Designing a nanobody against a Burkholderia toxin

The target was a toxin from Burkholderia, possibly a single domain of it.

Target sequence: MPAKVRVVRLTPLAETDLEEIWLYTFETWSIEQAERYVGELTAAFERLARGEWVGRPSRARDGYLRCLVGSHVVFFRETAHTLDVIRVLHQRMDVDRYL

Starting nanobody, numbered sequentially along the chain: EVQLVESGGGVVQPGGSLRLSCAASGFTSNFRLMYWYRQAAGIERELIASIYGDGNKRYVDSVKGRFTISRDNSENTMYLQMNSLRAEDTGLYYCASVQWDRDRGGRLKIYWGQGTLVTVSS

The two are predicted to dock like this:
Amino acid sequence: MPAKVRVVRLTPLAETDLEEIWLYTFETWSIEQAERYVGELTAAFERLARGEWVGRPSRARDGYLRCLVGSHVVFFRETAHTLDVIRVLHQRMDVDRYL
Amino acid sequence: EVQLVESGGGVVQPGGSLRLSCAASGFTSNFRLMYWYRQAAGIERELIASIYGDGNKRYVDSVKGRFTISRDNSENTMYLQMNSLRAEDTGLYYCASVQWDRDRGGRLKIYWGQGTLVTVSS
């Protein structure tokens, strides 16, 4: 079956999350690693938007879905037309505190 | 085209002050994360201060209490107020920003300014 086509949208907090991940990766390893790792995260958004990957319900909040990508969990919602990325948090973060 | 242009560098005596500016243009949205790096001769660039979209600021220990980062969103300009300058603050100061570019497939990219020279000498 063809995947559903949703447009990826990021909340301001999710954009900040990605910027912090990029900077941390850049400072810790390299610009190339930052581009690669953040690229893996954004590619996951597109796979989710196409329905190639399916998130699991998040216990932190009703209506949110989650997907583990690398060392981070993508928290998102779906509408008929959009995939809304709410947060991208390190897998060891206390999600109740940050959601 | 995204551009960052630093200004305000110069020669100053120890104990003196300078205010650096970083003017930004070509962005489709407000800055979210901006920061200052500095590079002394023969040394790798080091991050010295950051300002986030929510206004939070971070500094490395060597400048804490002496430098203040700030931002004027109405002019798309970031500043670094440098007080109590020391010889070891001499270097080339760069502003930088990481931006989400939805039009290019949702890629984050770091943009650098050209740098402005600060010389602290007696």

All structures and effects on binding described here were predicted by computation, and none was measured.

Round 1 made the replacement V98K in the binder's CDR3, which was predicted to weaken binding. The valine had rested against target E19 and W22, whereas the lysine variant could not be placed reliably on the target. Despite the nearby glutamate, burying a charge beside the tryptophan was probably costly. The starting design remained the baseline.

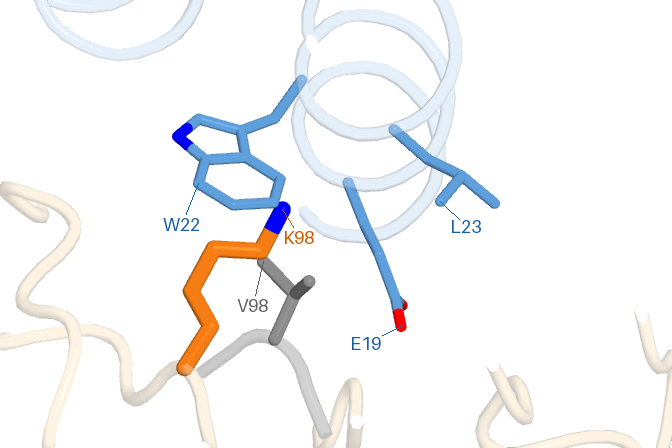
V98K with target E19, W22 and L23, showing the old side chain in gray, the new one in orange and the target residues in blue. Here and below, any dashes link polar atoms that lie close in one sampled model; the text goes by what most predictions agree on, which may be fewer bonds.

Round 2 tried R32S in CDR1, and predicted binding was weaker. The arginine had lain along target E15 and E19, forming a salt bridge with E15. With serine, no dependable complex emerged, plausibly because a short, neutral side chain cannot pair with this acidic patch in the same way. R32 was retained.

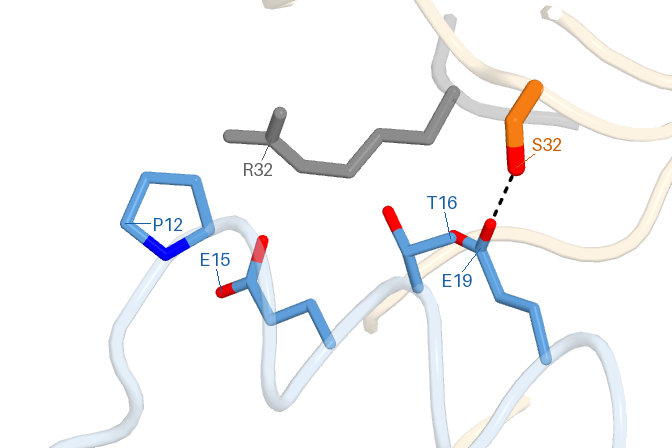
R32S with target P12, E15, T16 and E19.

In round 3, V98G was predicted to destabilize the complex. Glycine removed the side chain that had met target E19 and W22, and the binding mode became uncertain. Added backbone flexibility at the base of CDR3 may have mattered more than the lost bulk. The baseline was unchanged.

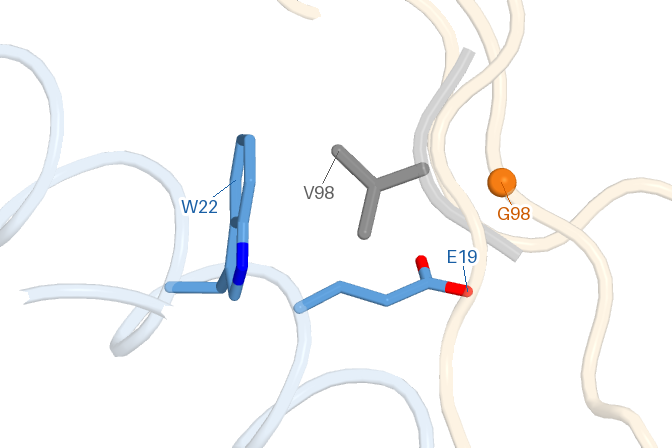
V98G beside target E19 and W22.

Round 4 introduced Y35F in CDR1, a replacement predicted to strengthen binding. The tyrosine had contacted target L23; the phenylalanine touched both L23 and W22, and binder Y52 gained contact with target E19. Removing the hydroxyl while keeping the ring probably suited this nonpolar stretch of helix. The Y35F design became the baseline.

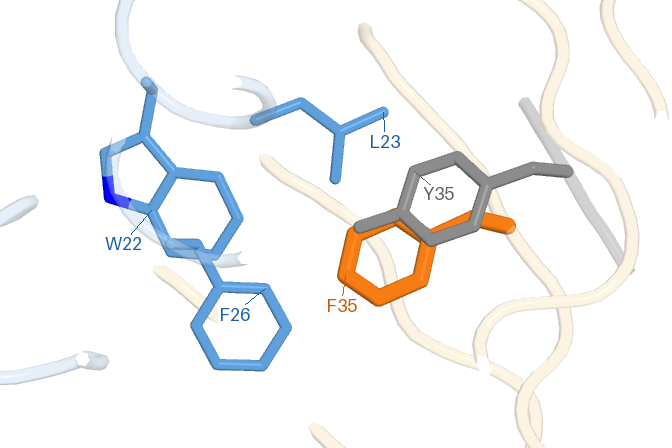
Y35F with target W22, L23 and F26.

G53R, in CDR2, followed in round 5 and was predicted to be damaging. The glycine backbone had formed a hydrogen bond to target E19, and the arginine variant had no trustworthy placement. A large side chain may have obstructed that close approach, outweighing any attraction to the acidic surface. Glycine was kept.

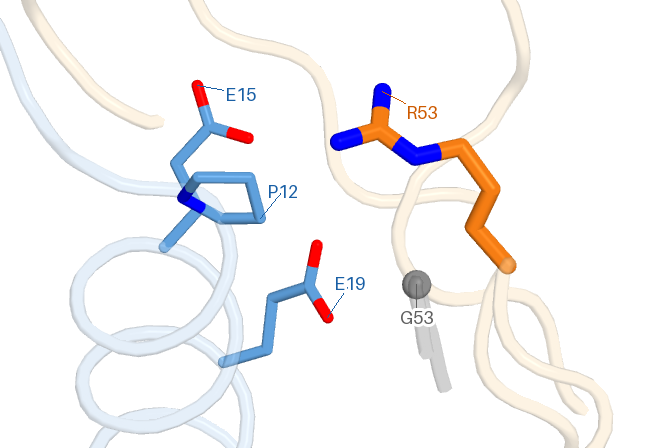
G53R laid onto the earlier design's pose, with target P12, E15 and E19.

Round 6 tested R104L in CDR3, and predicted binding weakened. Neither side chain made lasting contact with the target. Elsewhere, binder W100 lost contact with target L18, as did binder W112 with target F26. An indirect effect on loop shape or overall charge was possible, but the local contacts offered no explanation. The replacement was dropped.

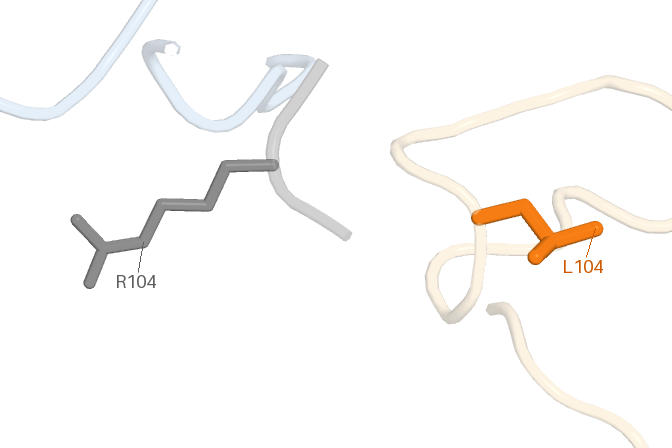
R104L with the old binder laid onto the new pose and no target residue near enough to draw.

In round 7, the CDR3 replacement W100L was predicted to weaken binding. The tryptophan had spanned target L10, L18 and T42, while leucine only grazed L10. Hydrophobic character alone seemed insufficient, and the broad indole ring was probably needed to reach across strand and helices. W100 stayed.

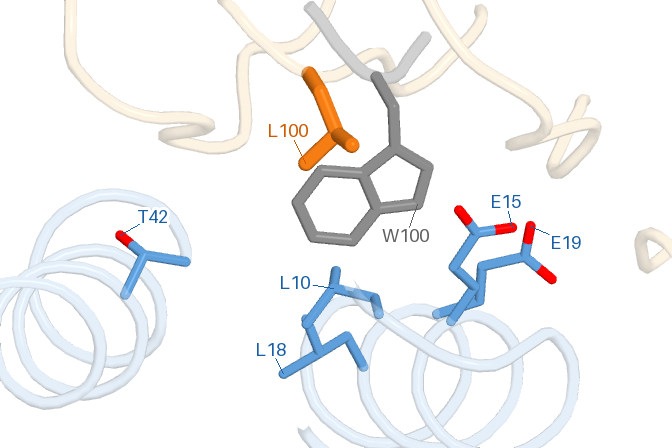
W100L among target L10, E15, L18, E19 and T42.

Round 8 made L33A in CDR1, which was predicted to destabilize the complex. The leucine had sat against target E19 and L23, one helical turn apart. Alanine left the binder without a well-defined position, presumably because a methyl group could not fill the same space. The baseline still carried only Y35F.

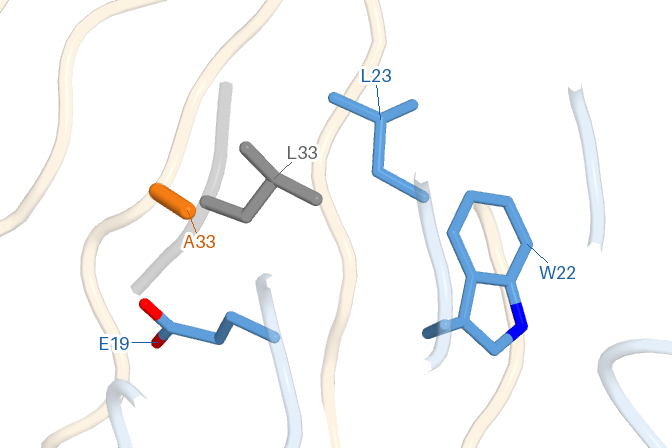
L33A laid onto the earlier design's pose, with target E19, W22 and L23.

Round 9 tried V98F, and predicted binding was stronger. In this baseline the valine touched only target W22, whereas phenylalanine also reached E19. New hydrogen bonds ran from binder R32 to target T16 and the P12 backbone, and from binder W100 to target E19, although binder Y52 lost its contact with that glutamate. The benefit may have come from resettling the neighboring side chains rather than from ring size as such. V98F was carried forward.

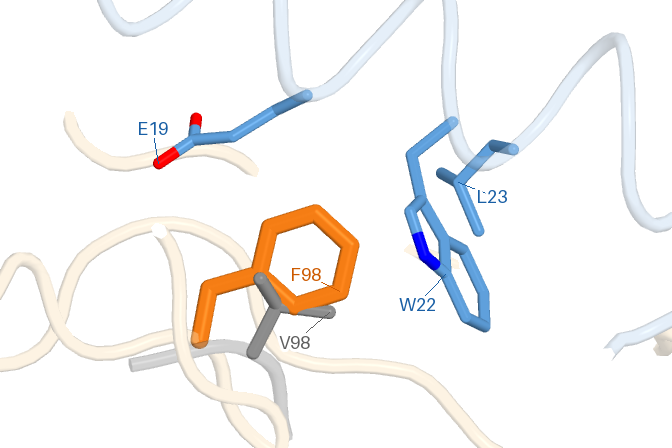
V98F with target E19, W22 and L23.

In round 10, L33H was predicted to be severely damaging. The leucine's packing against target E19 and L23 gave way to a complex that could not be modelled with confidence. Histidine is similar in size but flat and polar. Together with the alanine result, this suggested that the site needed both the bulk and the aliphatic character of leucine, which was retained.

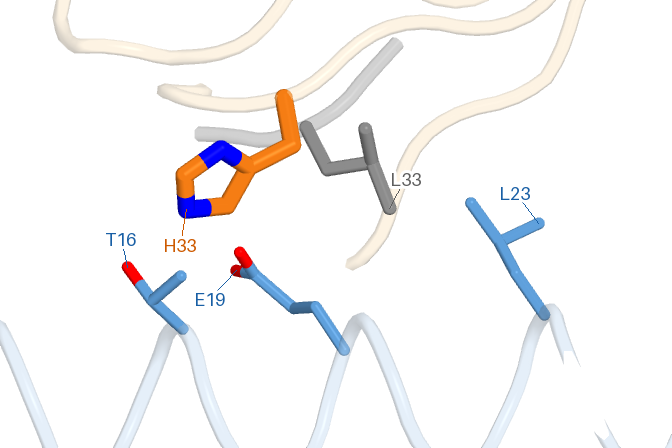
L33H laid onto the earlier design's pose, with target T16, E19 and L23.

Round 11 introduced F98S, which was predicted to be tolerated, with binding about unchanged. Serine gave up the ring's contact with target W22 and only brushed E19. However, binder F35 gained contact with target F26, and binder Y52 and L108 with target E19. These neighbors may have compensated, so a large residue at binder position 98 did not appear essential. Without a clear gain, the baseline kept F98.

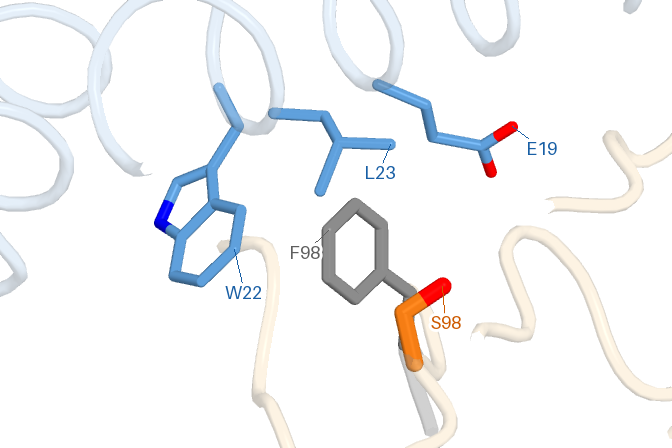
F98S beside target E19, W22 and L23.

The round 12 replacement, R102Y in CDR3, was predicted to be advantageous. The arginine had formed a salt bridge with target E15. Tyrosine hydrogen-bonded to the same glutamate and also lay against target R9 and L10, while binder R32 lost its hydrogen bonds to target P12 and T16. Keeping a polar link while offering a ring to the strand may have been the better trade. R102Y joined Y35F and V98F in the baseline.

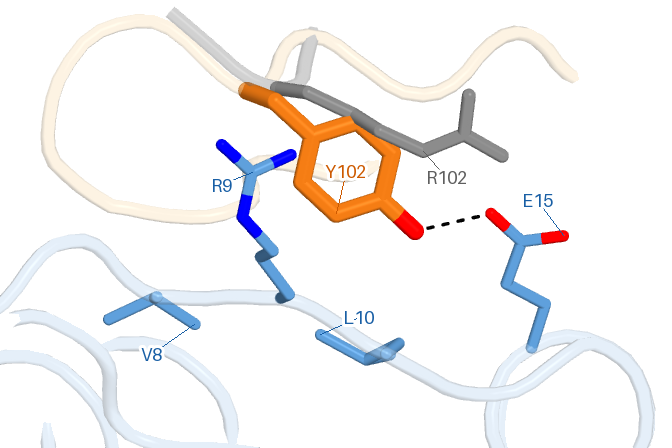
R102Y with target V8, R9, L10 and E15.

Round 13 tested Y52T in CDR2, and predicted binding was much weaker. The tyrosine had leaned on target E20, but threonine made no persistent contact. Binder L47 also parted from target E27, and binder L108 from target W22. The long aromatic side chain probably supported this edge of the interface, and it was kept.

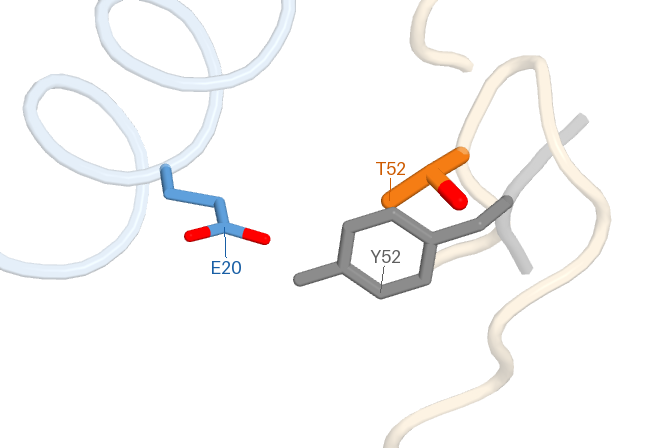
Y52T near target E20.

In round 14, G105N in CDR3 left predicted binding essentially unchanged. The glycine had only skimmed target V8 and E46, while asparagine settled against V8 and hydrogen-bonded to its backbone. The new bond may merely have repaid the cost of taking water away from the amide. The replacement was not adopted.

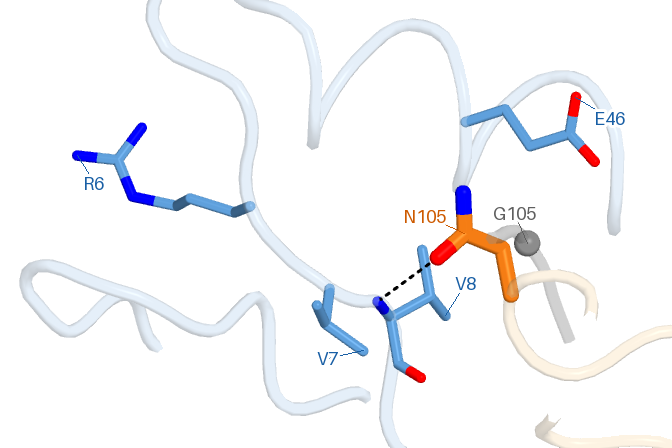
G105N with target R6, V7, V8 and E46.

Round 15 made the reversion F35Y, which was predicted to destabilize the complex greatly. Here the phenylalanine touched target L23, and tyrosine touched W22 as well, so reaching W22 could not by itself explain the preference at this position. The losses lay elsewhere: binder L108 left target W22 and V38, and binder W112 left target W22. Accommodating the hydroxyl may have disturbed this hydrophobic cluster. F35 remained.

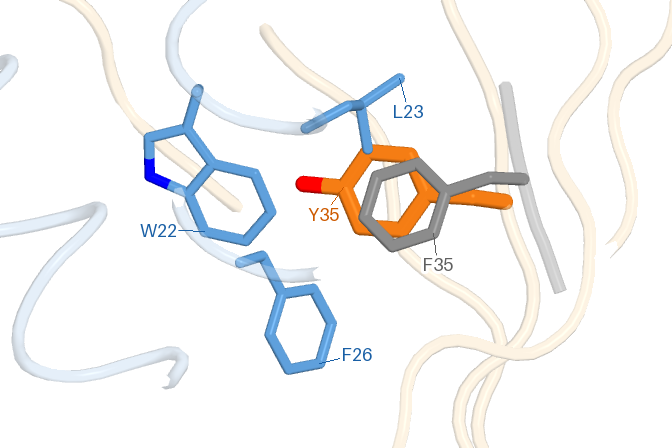
F35Y with target W22, L23 and F26.

F98R, in round 16, was predicted to weaken binding sharply. The phenylalanine had been in contact with target E19, W22 and L23, and no reliable arrangement was found with arginine. As with lysine earlier, a long, positively charged side chain seemed ill-suited to this largely nonpolar spot. The baseline stood.

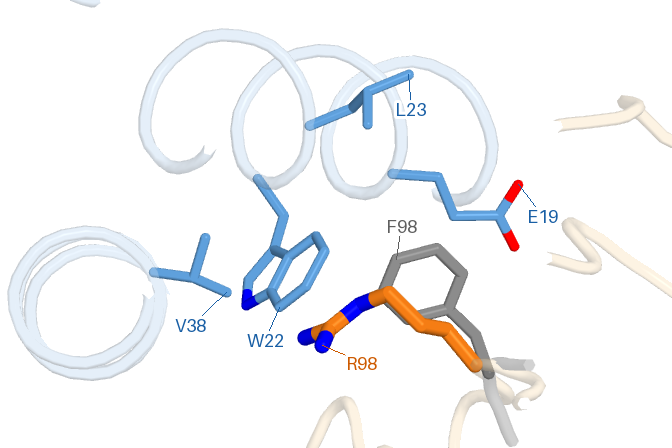
F98R among target E19, W22, L23 and V38.

Round 17 tried I110R in CDR3, a replacement predicted to be highly damaging. The isoleucine had pressed against target W22, and the arginine variant had no convincing binding mode. Exchanging a compact hydrophobic group for a charged one probably disrupted the packing around the tryptophan. I110 was retained.

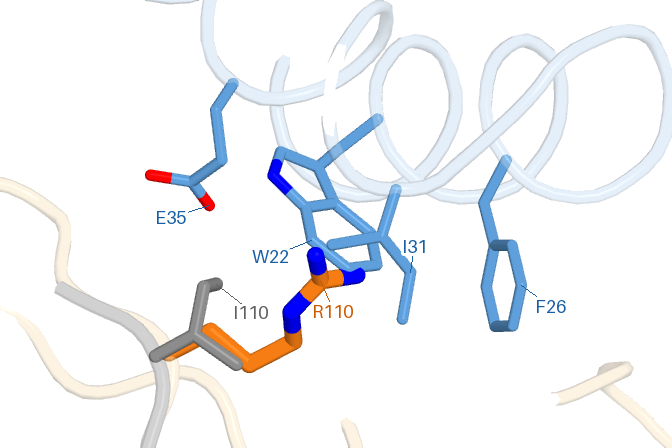
I110R laid onto the earlier design's pose, with target W22, F26, I31 and E35.

In round 18, G106V in CDR3 was predicted to stabilize the complex. The glycine had made only glancing contact with target T42 and E46. Valine nestled against target V8, L10 and T42, and its backbone hydrogen-bonded to E46. Binder Y102 lost its packing against target R9 and L10, but filling the nonpolar space between strand and helix apparently outweighed that loss. G106V was accepted.

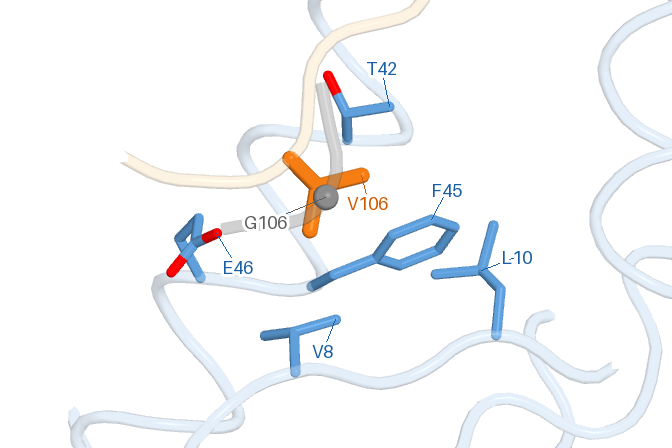
G106V with target V8, L10, T42, F45 and E46.

The best design combined Y35F, V98F, R102Y and G106V. Its predicted binding was far stronger than that of the starting nanobody, and its interface was modelled with confidence.

Final sequence: EVQLVESGGGVVQPGGSLRLSCAASGFTSNFRLMFWYRQAAGIERELIASIYGDGNKRYVDSVKGRFTISRDNSENTMYLQMNSLRAEDTGLYYCASFQWDYDRGVRLKIYWGQGTLVTVSS

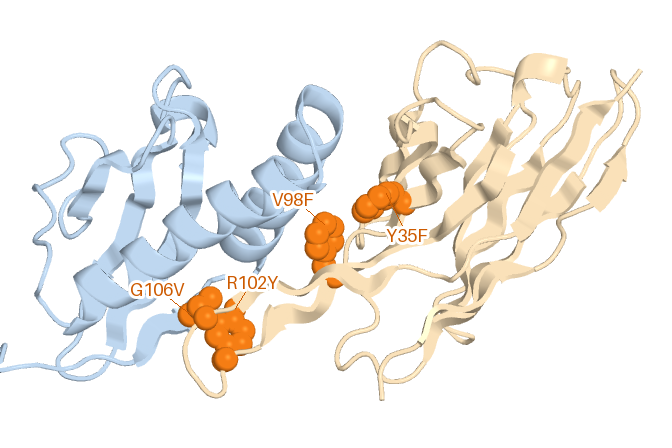
The whole final complex, with the target in pale blue, the binder in pale orange and the side chains that differ from the start as orange spheres.

The predictions favored a binder that covered the target's helical face around W22, L23 and F26 with nonpolar side chains. Binder L33, F35, F98, L108 and I110 formed this cover, joined by framework residues Y37, L47 and W112. Among the residues tried, leucine was preferred at position 33, phenylalanine at 35 and isoleucine at 110. Position 98 did better with phenylalanine than with valine, though serine served about as well as phenylalanine.

Toward the target's V8, L10, L18 and T42, the predictions favored the broad ring of binder W100 and a small branched hydrophobic residue at 106. The target's acidic E15, E19 and E20 were best met by binder R32, the ring of Y52 and hydrogen bonds from W100 and Y102, with glycine kept at 53. Binder R104 was also preferred to leucine, despite having no steady contact.

The replacements to avoid, by these predictions, were those that shrank binder positions 32, 33, 52 or 100, added polarity at 33 or 35, or put glycine at 98. Although the target site was rich in glutamate, new positive charges at binder positions 53, 98 and 110 were all predicted to weaken binding.